How can a nanobody grip a surface where helices, strands and loops mix charged side chains with nonpolar ones? Burying a charge costs hydration, so the binder must balance close packing against finding polar partners. The target here is a GYD domain-containing protein from a Verrucomicrobiota bacterium.

Target sequence: MPTFIMLTKIAPSFTRELLTVEELGREIGVRVRAHCPSVKWTAHYAILGPYDFMDIFEAKDQAEASEVALITSTVGGATTETWGGLPYEKFVEVAKDAAKP

Starting nanobody: QVQLVESGGGLVQAGGSLRLSCAASGFTSSDDNMHWYRQAPGKEREWVAAITDDRDKTHYADSVKGRFTISRDNAKNTVYLQMNSLKPEDTAVYYCNVDIYKYYFMDDDYWGQGTQVTVSS

Modelled complex:
Amino acid sequence: MPTFIMLTKIAPSFTRELLTVEELGREIGVRVRAHCPSVKWTAHYAILGPYDFMDIFEAKDQAEASEVALITSTVGGATTETWGGLPYEKFVEVAKDAAKP
Amino acid sequence: QVQLVESGGGLVQAGGSLRLSCAASGFTSSDDNMHWYRQAPGKEREWVAAITDDRDKTHYADSVKGRFTISRDNAKNTVYLQMNSLKPEDTAVYYCNVDIYKYYFMDDDYWGQGTQVTVSS
């Protein structure tokens, strides 16, 4: 399945307490499991910088990845930025093929 | 201890059908999703199908859509894969997999030992 990287920024007015962040994460997770059965999470980090969280997941296609992002932004009161990811070994295969005459 | 035991594999001619079963034990079903994966010799494991705990939603890989049907019996804690119109390219070891809710959307991931499916041309 294709890989996606999602960066999430929670609105400052929406999160004031650790319990609120935990509750939002739980609700997002429940909804993703109910709506996106193919999704496999591989990483979840709280990060330093302009975004608050980084998530790596596999999904069936772009439509399923879009639903993950919509659930996250809708439930979390957050903005998201989602990138398509290509595992490095697969990128090397593509690069070798592109170098062929 | 979570245990997954696949069965129902075998040798079948192209165009035939098989039904795989996966009996799960050692957990209480709640917000778990069940999957079938397969791995052909010399290839990476690929996802085949998924079903939600409430059986409301199913997803299929494009290569099997319309030919395979995933189902589950929550009373027996068992997931099934009905495979119709089998092709030689469906030859693989088929694995049962369950994602059990742990924390947020992070899940515990469990695998069976697999069952061999061989489709002769």

Numbering runs sequentially along each chain, not by an antibody scheme. All structures and outcomes are model predictions, untested by experiment. Residues belong to the binder unless marked as the target's.

## Step 1

Could you tell me whether R55G/K57R improves on the starting design? Yes, predicted affinity improves, and both edits are kept.

The start has no reliable pose. Now R57 in CDR2 hydrogen-bonds to target H35, including its backbone, packs against target H35 and P37, and forms a salt bridge with target E67. Arginine's broad guanidinium group suits such multiple roles. G55 makes no lasting contact, but the edits' contributions cannot be separated.

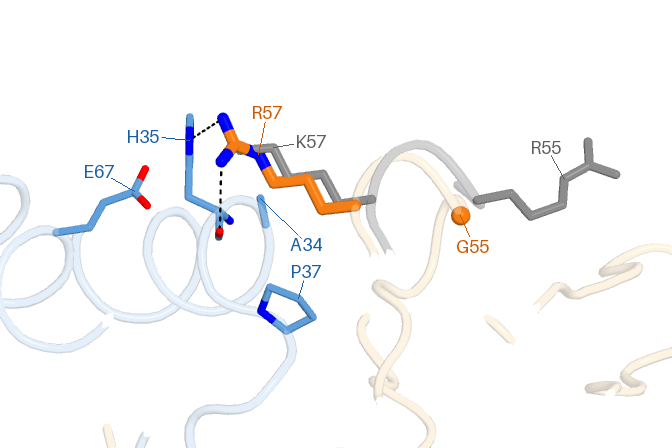
K57R and R55G near target H35, P37 and E67, with old side chains gray, new ones orange and target residues blue. The close-ups each come from a single predicted structure, whose polar contacts are dashed; some don't hold up in repeat predictions, and the text doesn't count them.

## Step 2

How does A50V/R57D/Y104F bind compared with the running best? It is predicted to bind far more weakly.

No dependable pose remains. D57 would put a negative charge near target E67, and V50 may crowd target P37 and S38, where alanine fits. Position 104 in CDR3, previously against target G25, loses its hydroxyl.

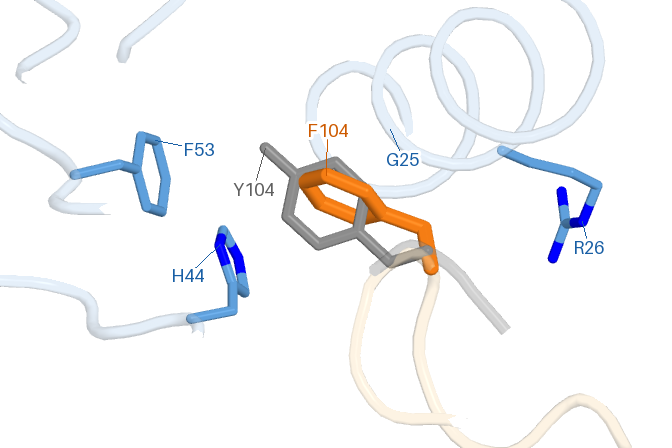
Y104F near target G25, R26, H44 and F53.

## Step 3

Does Y104R/D107S gain or lose affinity? Neither: predicted affinity is about unchanged, and the running best stands.

R104 rests on target G25, as tyrosine did. S107 in CDR3 gives up aspartate's salt bridge with target R33, but D31 and D99 each form one, perhaps compensating.

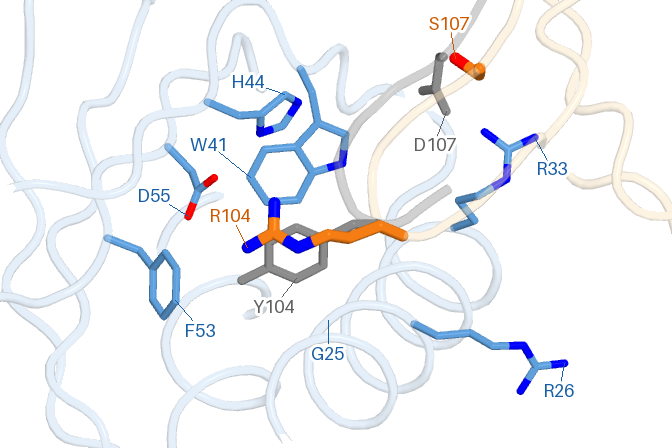
Y104R and D107S near target G25, R26 and R33.

## Step 4

Is R57L/F105R/D109Y a good or bad idea for binding? A bad one; predicted binding drops sharply.

The model cannot place this variant reliably. Leucine cannot reproduce R57's polar bonds, and tyrosine cannot replace the salt bridge from CDR3's D109 to target K40. R105 substitutes a charge for a ring lying against target I28, G29, W41, H44 and D55.

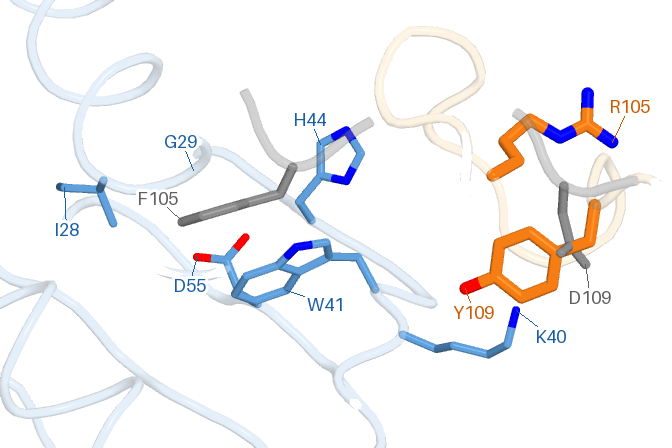
F105R and D109Y, overlaid on the earlier pose, near target I28, K40, W41 and H44.

## Step 5

Would Y101E/F105P/D107T improve affinity? Yes, modelled affinity improves, and all three CDR3 edits carry forward.

E101 turns packing against target R33 into a salt bridge, while T107 relinquishes its own. P105 covers less than phenylalanine but keeps target W41 and H44, and Y104 gains target I28 and G29. Proline may stiffen the loop, though no edit is tested alone.

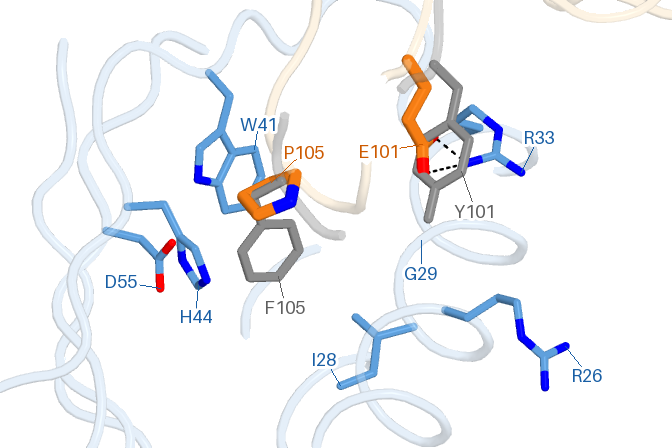
F105P and Y101E near target R33, W41 and H44.

## Step 6

How does D32N/T58Y/Y104G compare with the running best? It is predicted to bind more tightly and becomes the running best.

G104 trades tyrosine's packing on target G25, I28, G29 and W41 for a backbone hydrogen bond to target E22. Glycine's flexibility may let CDR3 settle against the helix. N32 in CDR1, like the aspartate before it, has no stable contact, and Y58 in CDR2 only grazes target P37.

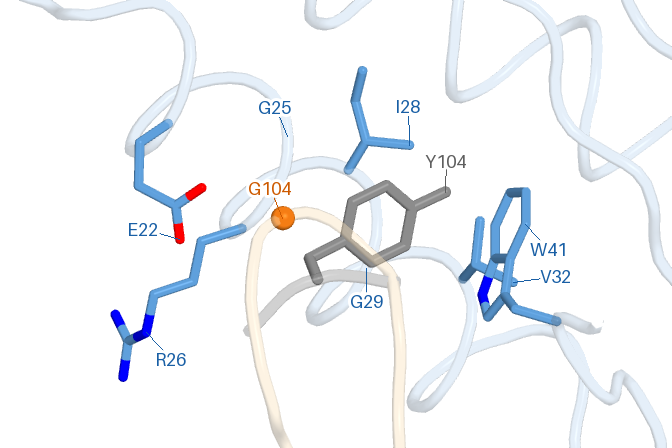
Y104G near target E22, G25, I28 and G29.

## Step 7

Is affinity gained or lost with N33Q/D99Y/T107Q? Much is lost in the prediction.

The pose becomes uncertain. N33 in CDR1 had hydrogen-bonded to the backbone of target R33, a bond that longer glutamine may overshoot. Y99 removes CDR3's salt bridge to target K40, and Q107 replaces a threonine that by now rests on target R33.

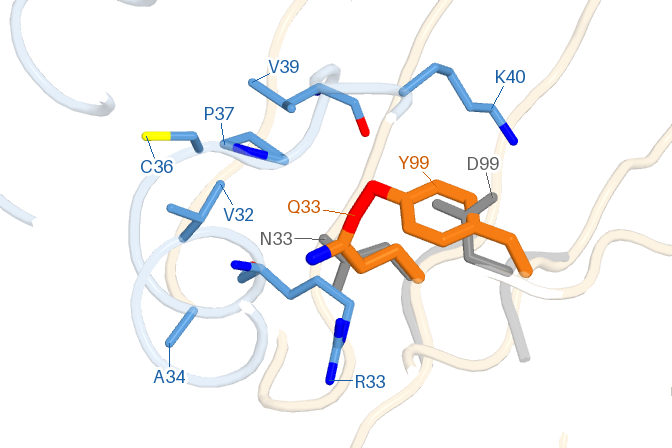
D99Y and N33Q, overlaid on the earlier pose, near target R33 and K40.

## Step 8

What about D99T/Y103F/T107F: good idea or bad? Bad, with a large fall in computed binding.

F107 extends its packing from target R33 to target V39, K40 and W41, while F103 in CDR3 still just brushes target E22. T99 touches target K40 but cannot pair with its charge. The added packing may not repay that lost salt bridge.

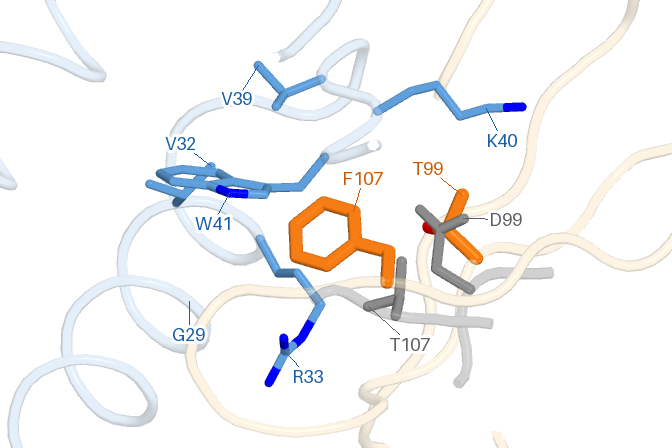
T107F and D99T near target R33, V39, K40 and W41.

## Step 9

Can you say whether H35Y improves affinity? No, predicted affinity drops steeply.

H35 in CDR1 sits against target S38 and K40. This edit alone leaves no reliable pose, suggesting that the larger ring fits poorly there.

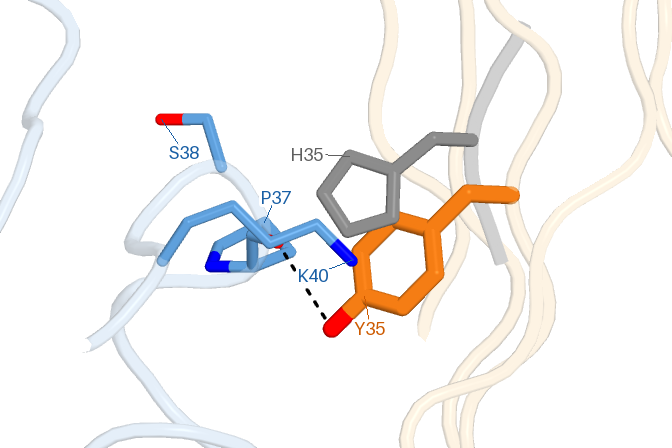
H35Y near target P37, S38 and K40.

## Step 10

How does Y103F/P105T bind relative to the running best? More weakly, the model predicts.

F103 makes fuller contact with target E22, but G104 loses its hydrogen bond there. T105 keeps packing on target W41 while losing proline's contacts with target G25 and H44 and its backbone bond to target W41. Proline may hold the loop in a better shape.

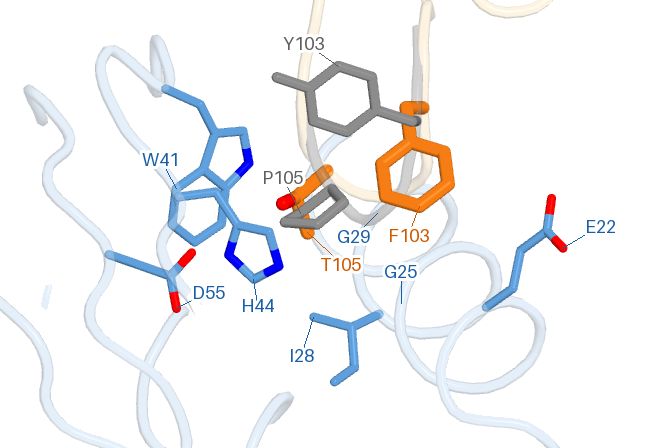
P105T and Y103F near target E22, G25, W41 and H44.

## Step 11

Does G104Q gain affinity or lose it? It loses predicted affinity.

Glutamine packs on target G25 and R26 and hydrogen-bonds to target R33. However, the backbone bond to target E22 disappears, E101 stops packing on target R26, and P105 leaves target G25. The added side chain seems to disturb its neighbours.

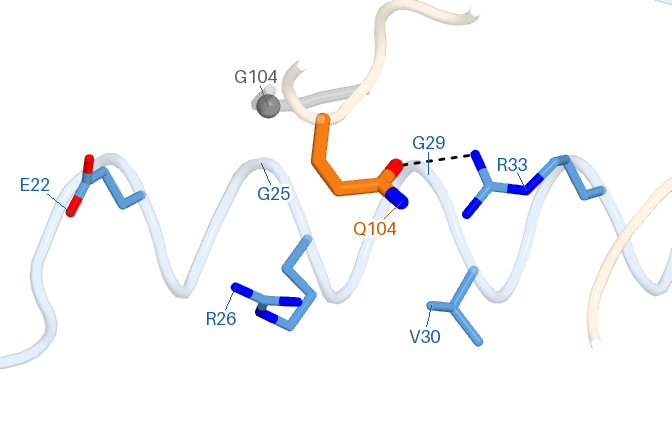
G104Q near target E22, G25, R26 and R33.

## Step 12

Is D31N good or bad for binding? Good; predicted affinity rises, and the edit is kept.

D31 in CDR1 made a backbone hydrogen bond to target R33. N31 also hydrogen-bonds to that residue and packs against it and target V30, although some contacts elsewhere lapse. A neutral amide is probably cheaper than a carboxylate to bury beside valine.

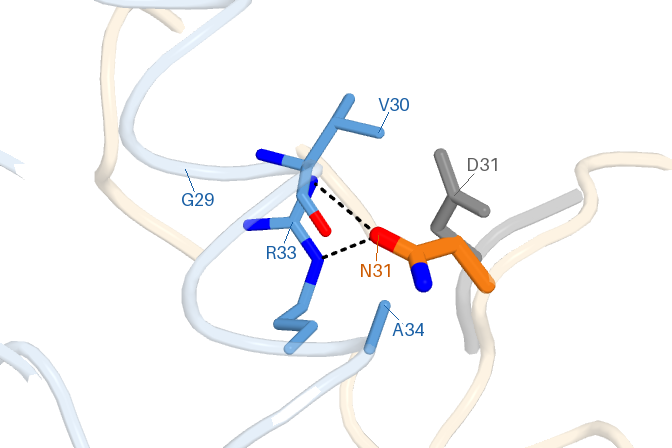
D31N near target V30 and R33.

## Step 13

Could you tell me whether N33S/T107V raises affinity? No, computed affinity falls a long way.

V107 packs on target R33, as threonine did. Shorter S33 hardly reaches that residue and loses the bond to its backbone, and N31 also lets go of it. This points to position 33, without isolating it.

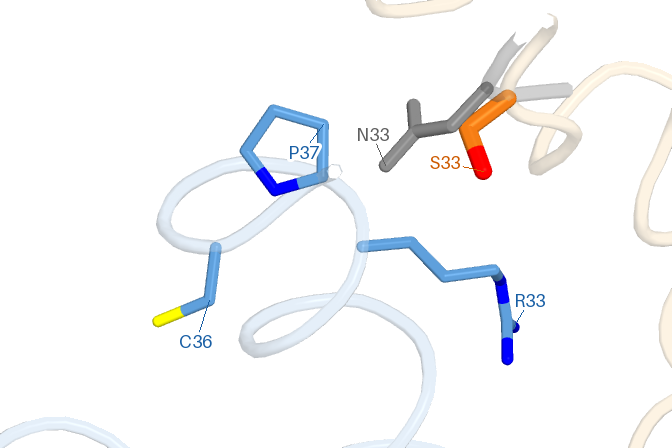
N33S near target R33, C36 and P37.

## Step 14

How does E101Y/G104Y/P105F fare against the running best? It is expected to bind much more weakly.

These edits restore three starting residues. Y104 packs on target G25 and H44, and F105 regains its broad footprint. Yet Y101 forfeits the salt bridges that E101 by now makes with target R26 and R33. Extra aromatic contact apparently cannot replace charge pairing and a compact loop.

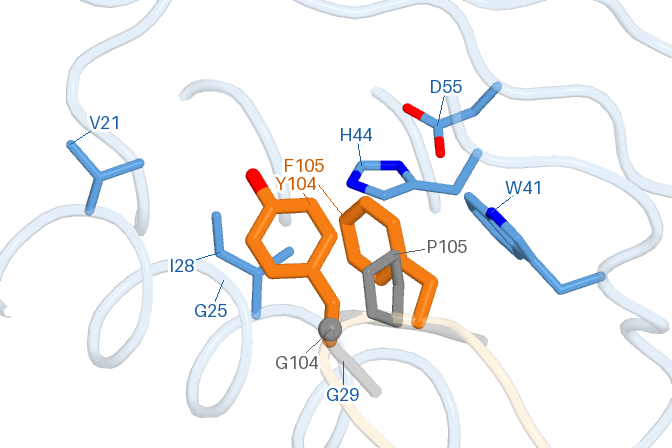
P105F and G104Y near target G25, I28, W41 and H44.

## Step 15

Does H35K/R57F/P105R gain or lose affinity? It loses heavily in the prediction.

R105 adds a salt bridge to target D55. K35 hydrogen-bonds to the backbone of target V39 but leaves target K40, possibly through charge repulsion. F57 still packs on target H35 and P37 but lacks arginine's polar bonds, and N31 loses its contacts. These losses plausibly outweigh the gains.

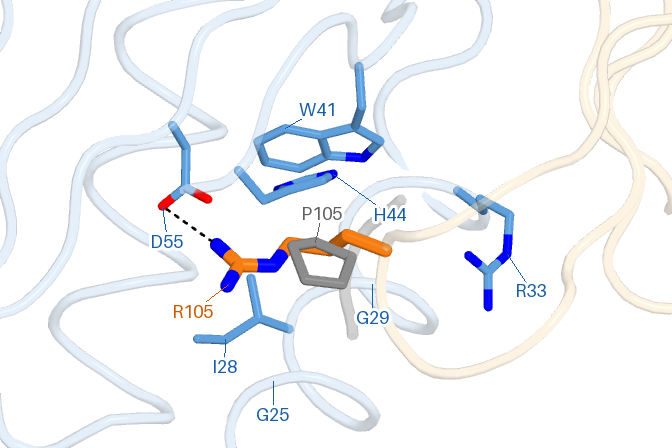
P105R near target W41, H44 and D55.

## Step 16

H35L: good idea or bad? Bad; modelled binding drops sharply.

Leucine retains target K40 but loses target S38. That small change hardly explains so large a drop, though histidine's flat, polar ring may suit this spot particularly well.

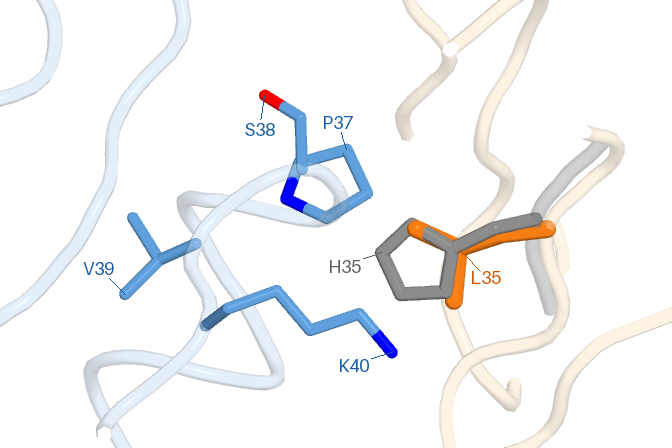
H35L near target S38 and K40.

## What this target wants

The best design emerges at step 12 and carries D31N/D32N/R55G/K57R/T58Y/Y101E/Y104G/F105P/D107T. It has a confidently modelled interface and is predicted to bind far better than the start.

Final sequence: QVQLVESGGGLVQAGGSLRLSCAASGFTSSNNNMHWYRQAPGKEREWVAAITDDGDRYHYADSVKGRFTISRDNAKNTVYLQMNSLKPEDTAVYYCNVDIEKYGPMTDDYWGQGTQVTVSS

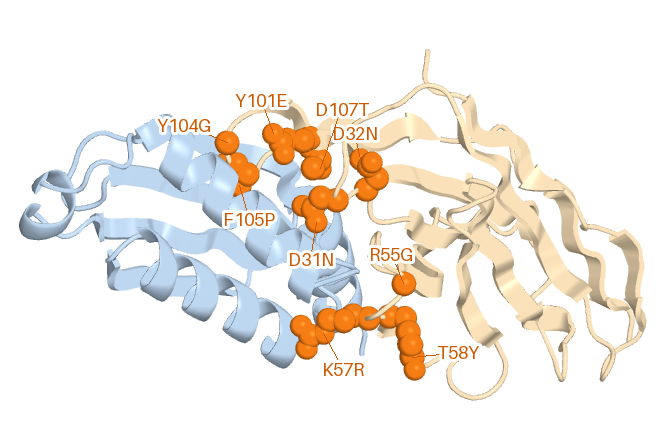
The final complex, with the target pale blue, the binder pale orange and side chains that differ from the start as orange spheres.

The predictions favor matched charges: R57 for target E67, D99 for target K40, and E101 for target R26 and R33. They also favor asparagines at 31 and 33 to hydrogen-bond with target R33, histidine at 35 against target S38 and K40, and compact G104 and P105 in CDR3. Unvaried residues complete the interface, with M106 along target W41 to H44, framework W47 on target M1, S38 and K60, and framework E44 and D62 pairing with target K90 and K60.

The predictions argue against replacing H35, adding a side chain at 104, or trading the salt bridges at 57, 99 and 101 for bulk. Single edits support only the preferences at 31, 35 and 104; the others are inferred from combined edits.